Biochemist: The target is a NACHT-NTPase and P-loop NTPases N-terminal domain-containing protein from Cyanophyceae: MDPITTAIVAALASDLTKTAIKHSYNALKSAFKKKFGSDSDLVEAVNGLEKKPDSEGRKATLQEEVENTKVNDDPDILQLAQDLLNQLKDQPGGEQVITQTISHVKYAATSGTGTASIGNVTEHQASEGN

The starting design is a 91-residue minibinder: NIEEEEKELEKLEKELDELIEEVLEKMDRVFETGSPEDYLKLYKAWLKSYKVLERMLEKARNNPKKRKQLIILMEQDVYLMKMVFEDILQQ

Where do they meet?

Structural biologist: All structures and binding effects here are predicted rather than measured. Binder helices 1 and 3 lie against two largely helical stretches of the target, roughly Thr19 to Lys34 and Asp76 to Asp90. The first offers small side chains among lysines and a histidine, while the second is rich in aspartates.

Biochemist: What does the first trial, Tyr79→Arg in binder helix 3, do?

Structural biologist: It ranks far better than the start and becomes the running best. Tyrosine rests against target Gln79. Arginine keeps that contact, reaches target Leu80 and forms a salt bridge with target Asp76, so its length and charge probably both help.

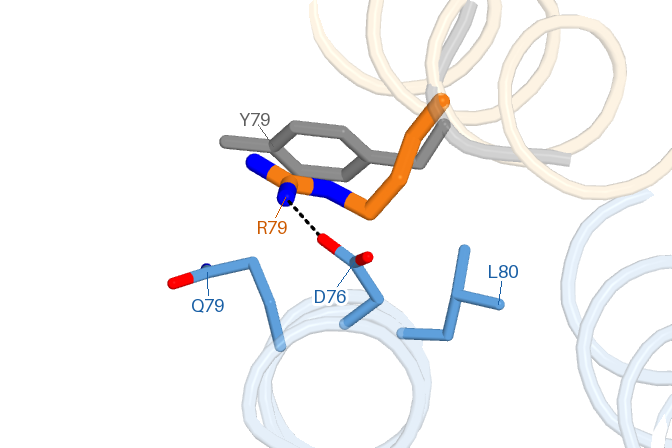
Tyr79→Arg, with the old side chain gray, the new one orange, and target Asp76, Gln79 and Leu80 blue. Only one of the repeated predictions is pictured each time, with dashes for its possible hydrogen bonds; the description keeps to bonds found in a majority of the models.

Biochemist: And the binder's neighboring Leu80→Ile?

Structural biologist: That ranks worse, so leucine stays. Leucine covers target Ala27, Ser30 and Ala31. Isoleucine loses Ala27, perhaps because it branches closer to the backbone.

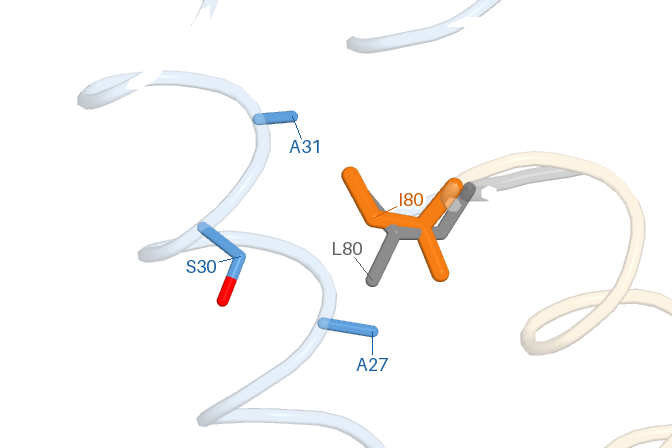
Leu80→Ile beside target Ala27, Ser30 and Ala31.

Biochemist: How does Arg79→Lys compare with the running best?

Structural biologist: It is less likely to bind, by the model. Lysine keeps the same partners, including the salt bridge to target Asp76, so the contacts don't explain the drop.

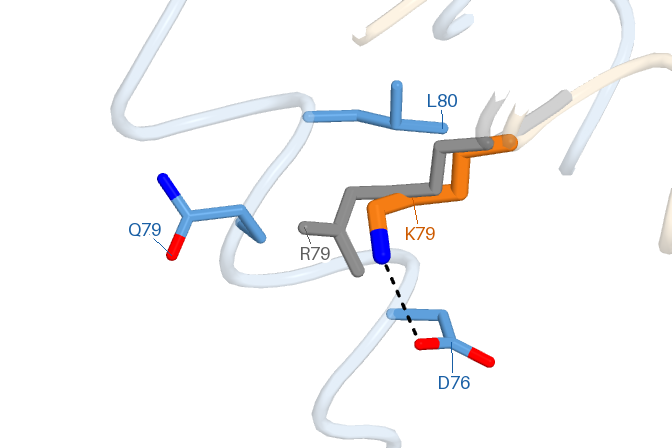
Arg79→Lys beside target Asp76, Gln79 and Leu80.

Biochemist: What about Gln76→Thr, also in helix 3?

Structural biologist: It ranks about the same, and glutamine is retained. Glutamine hydrogen-bonds to target Ser24 and lies against target Leu80 and Asp83. Threonine still touches that leucine and bonds to Asp83 instead, possibly an even trade, while contacts around target His23 rearrange.

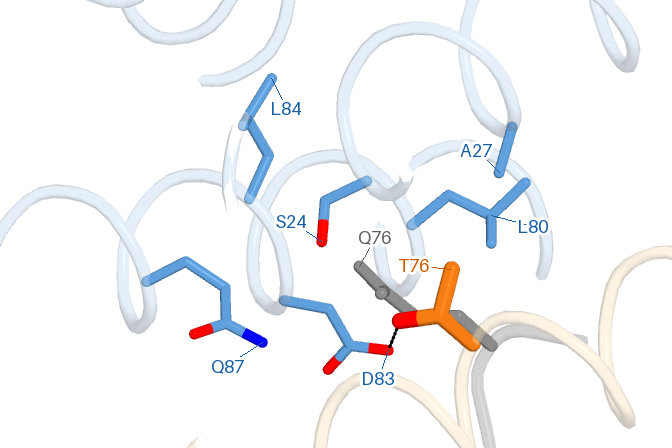
Gln76→Thr among target Ser24, Leu80 and Asp83.

Biochemist: What happens with Phe31→Thr in helix 1?

Structural biologist: The change is predicted to destabilize the complex greatly. The ring lies against target Lys33 and Lys34, probably along their hydrocarbon stems, whereas the short threonine only grazes them.

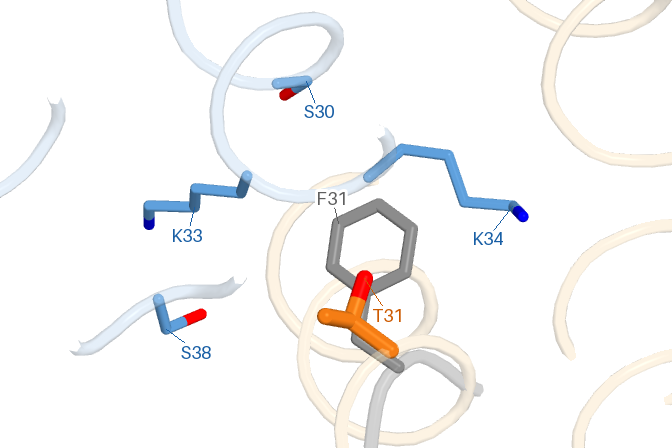
Phe31→Thr near target Lys33, Lys34 and Ser38.

Biochemist: And Phe31→Gln?

Structural biologist: It ranks worse. Glutamine replaces the ring's packing with a hydrogen bond to the backbone of target Lys33, and binder Asp28 loses its salt bridge to that lysine. The new bond apparently cannot compensate.

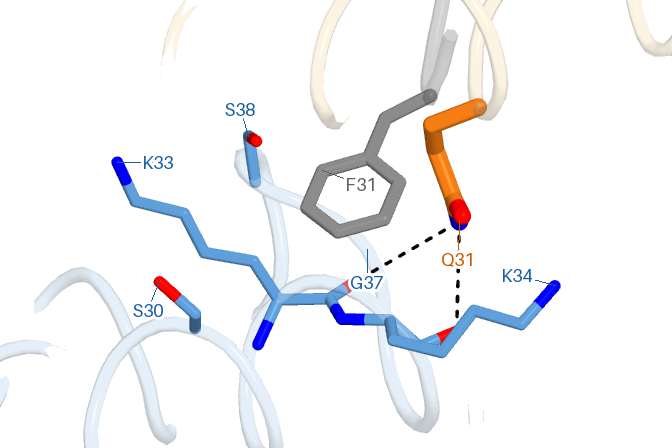
Phe31→Gln near target Lys33 and Lys34.

Biochemist: How does Gln76→Phe fare?

Structural biologist: It ranks far worse. The ring adds contacts with target His23 and Ala27 but gives up the hydrogen bond to target Ser24. Binder Gln69, Ile72 and Arg79 also lose contacts, suggesting that its bulk shifts helix 3.

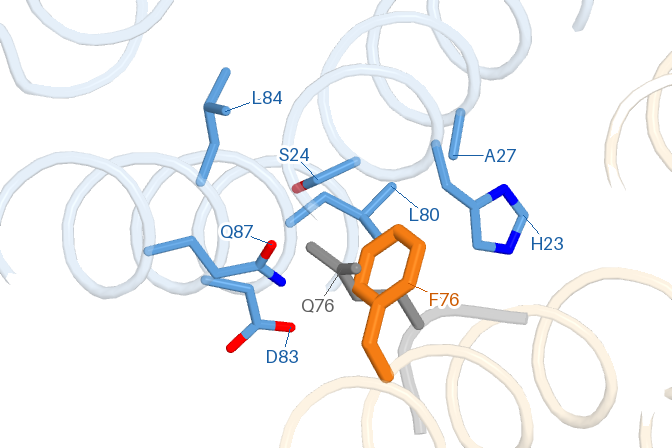
Gln76→Phe among target His23, Ser24, Ala27 and Asp83.

Biochemist: What does Arg79→Gly do?

Structural biologist: By the model, binding becomes far less likely. Without a side chain, the packing and the salt bridge to target Asp76 disappear. Glycine may also loosen the helix.

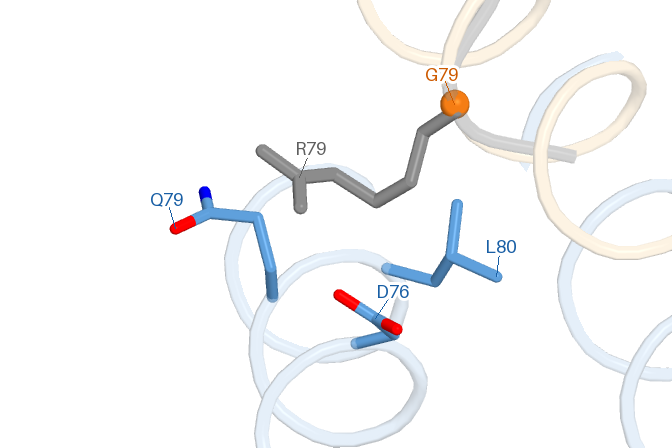
Arg79→Gly opposite target Asp76, Gln79 and Leu80.

Biochemist: And Arg79→Gln?

Structural biologist: This ranks worse, so arginine stays. Glutamine touches target Leu80 and hydrogen-bonds to the backbone of target Asp76, but its neutral amide cannot form the salt bridge.

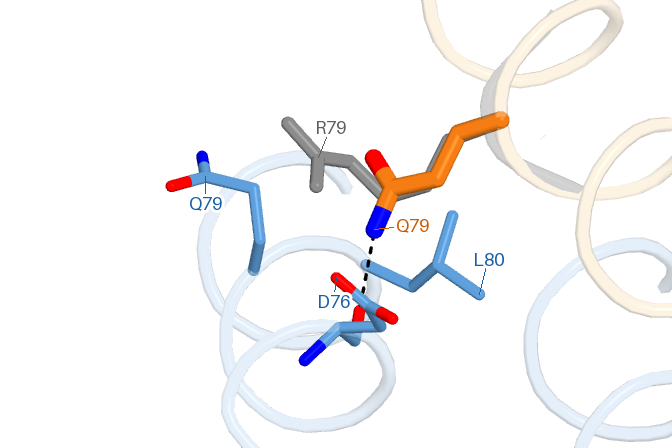
Arg79→Gln beside target Asp76 and Leu80.

Biochemist: What comes of Phe31→Trp?

Structural biologist: A large destabilization is predicted. Tryptophan keeps both target lysines and adds hydrogen bonding to target Ser30. However, binder Lys68, Gln69 and Ile72 lose their respective contacts with target Asp90, Gln87 and Asp83, so the larger ring may alter how the binder sits.

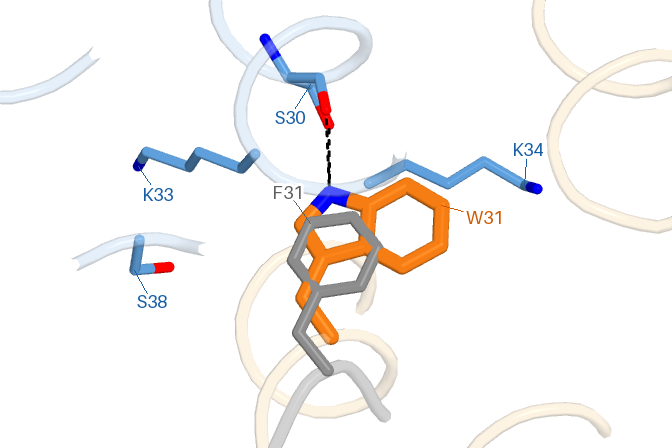
Phe31→Trp near target Ser30, Lys33 and Lys34.

Biochemist: And Phe31→Asp?

Structural biologist: It ranks far worse, leaving phenylalanine in place. Despite its charge, aspartate pairs with neither target Lys33 nor Lys34, and merely brushes target Ser38. Nonpolar packing seems to matter more here.

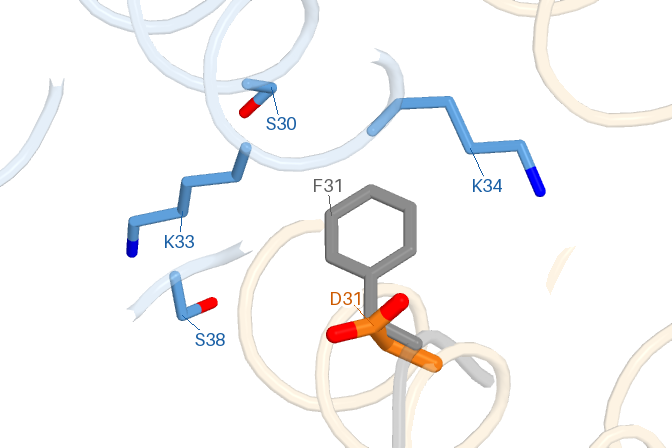
Phe31→Asp near target Lys33, Lys34 and Ser38.

Biochemist: What about Leu73→Met in helix 3?

Structural biologist: It is predicted to stabilize the complex, and joins Arg79 in the running best. Both side chains touch target Ala20 and His23, so the contacts alone don't explain the gain. Flexible methionine may settle against them more comfortably.

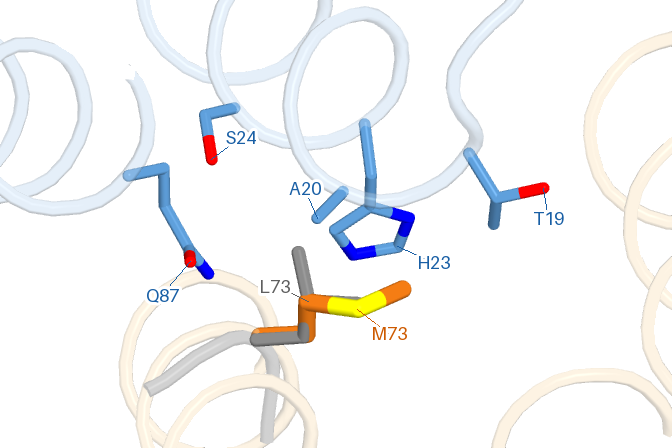
Leu73→Met beside target Ala20 and His23.

Biochemist: How does the binder's Leu80→Phe do?

Structural biologist: It ranks far worse than the new running best. The ring keeps target Ala27 and Ser30 but loses Ala31, and binder Lys68, Gln69 and Ile72 lose contacts too. It is probably too bulky for this patch.

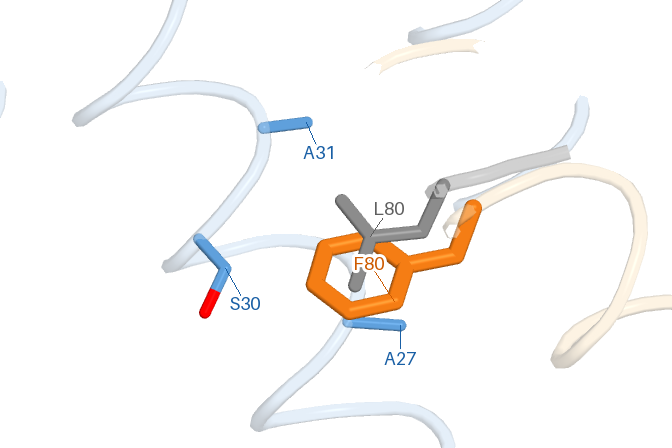
Leu80→Phe beside target Ala27, Ser30 and Ala31.

Biochemist: And Val84→Glu, a turn further along?

Structural biologist: That design is far less likely to bind, by the model. Valine hardly reaches target Lys34, while the glutamate packs against it and gains a hydrogen bond involving the backbone. These added contacts leave the loss unexplained.

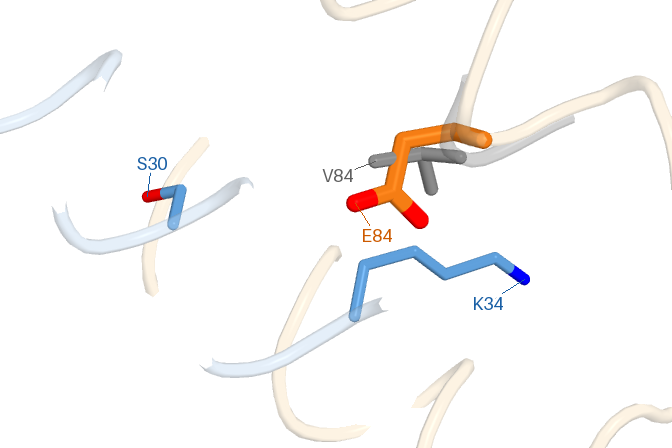
Val84→Glu near target Ser30 and Lys34.

Biochemist: What does Ile88→Tyr do, near the end of helix 3?

Structural biologist: The ranking is essentially unchanged, and isoleucine stays. Neither residue makes lasting contact with the target.

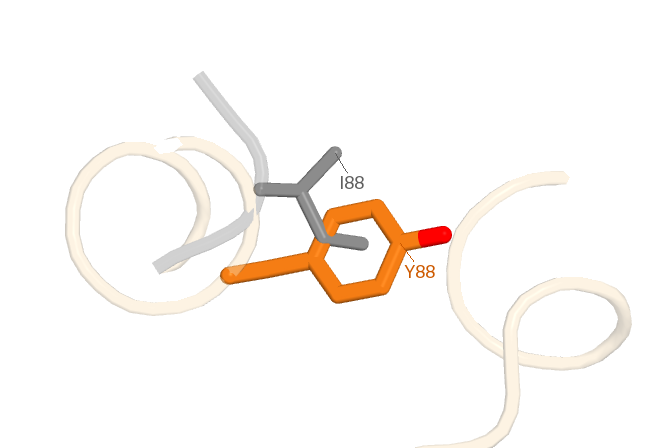
Ile88→Tyr, with no target residue close enough to draw.

Biochemist: And Glu5→Asp in helix 1?

Structural biologist: It ranks about level and is not carried forward. Both side chains are acidic and sit away from the interface.

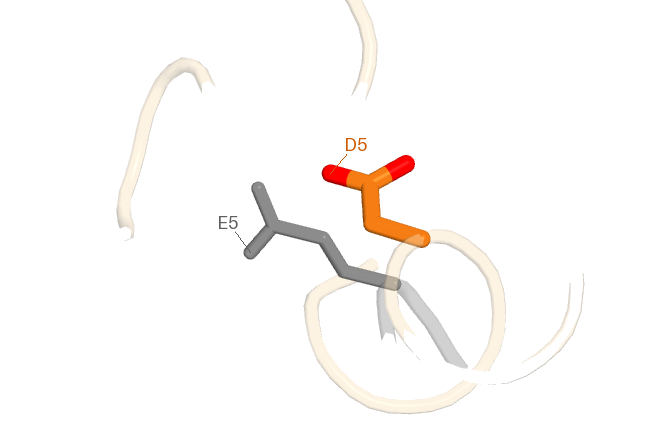
Glu5→Asp, with no target residue nearby.

Biochemist: What about Gln90→Lys at the tip of helix 3?

Structural biologist: Binding is about as likely as before, by the model, so glutamine remains. Neither residue engages the target. Binder Lys68 loses its salt bridge to target Asp90, which suggests that this pair alone matters little.

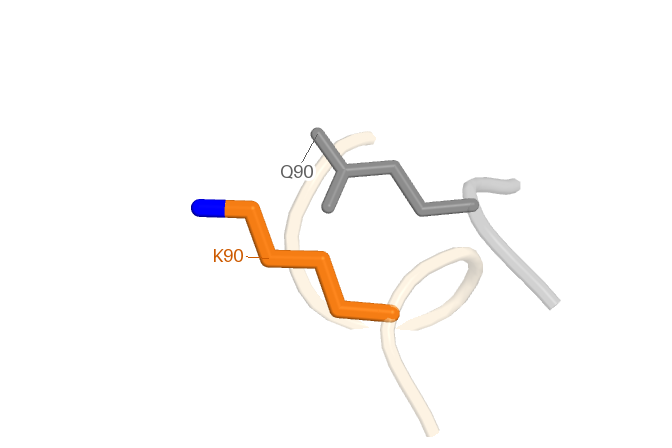
Gln90→Lys, with no target residue in view.

Biochemist: How does Gln69→Tyr, earlier in that helix, fare?

Structural biologist: It ranks worse and is dropped. Tyrosine keeps the contact with target Ala20 and reaches target Asp90, but the backbone hydrogen bond with target Gln87 is lost, which may outweigh the added packing.

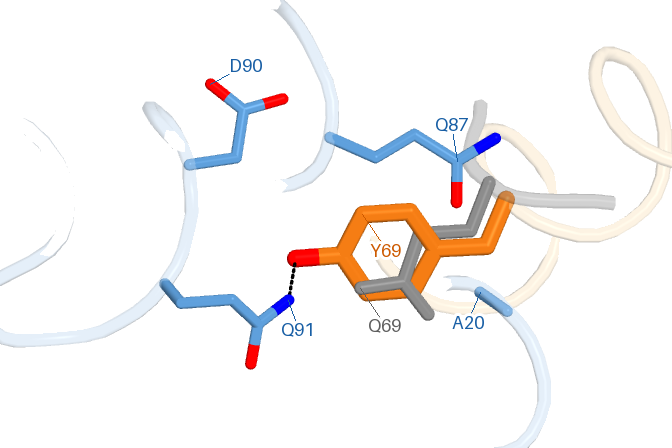
Gln69→Tyr among target Ala20, Gln87 and Asp90.

Biochemist: Which design ranks best overall?

Structural biologist: The one carrying Tyr79→Arg and Leu73→Met, which ranks far better than the start and has a confidently predicted interface: NIEEEEKELEKLEKELDELIEEVLEKMDRVFETGSPEDYLKLYKAWLKSYKVLERMLEKARNNPKKRKQLIIMMEQDVRLMKMVFEDILQQ

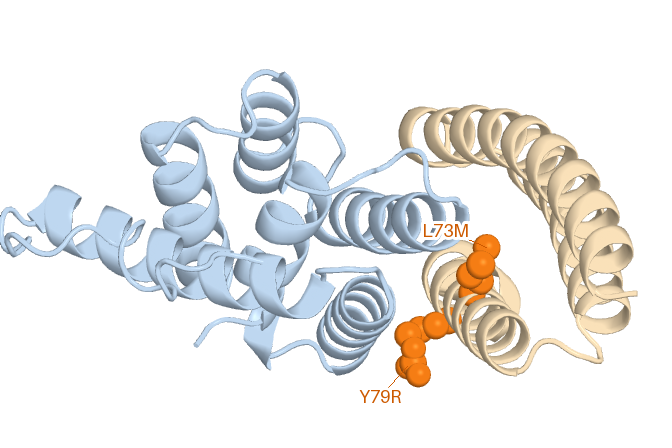
The final complex, with the target pale blue, the binder pale orange, and binder Met73 and Arg79 as orange spheres.

Biochemist: So what does this target want from a binder?

Structural biologist: On helix 3, the predictions favor a long, positive side chain at position 79 to meet target Asp76, with arginine ahead of lysine. They prefer methionine to leucine at 73, against target Ala20 and His23, and leucine to isoleucine or phenylalanine at 80, over target Ala27, Ser30 and Ala31. Modest polar residues suit the binder's hydrogen-bonding positions: glutamine at 69, and glutamine or threonine at 76.

On helix 1, they favor Phe31 against target Lys33 and Lys34. Binder Asp28 and Asp87 form salt bridges with those lysines, though no trial changes either aspartate.

The predictions argue against larger aromatic residues at binder positions 31, 69, 76 and 80, polar replacements for Phe31, neutral residues at 79 and glutamate at 84. Fit appears to count for more than added contacts, and the changes away from the interface make little predicted difference.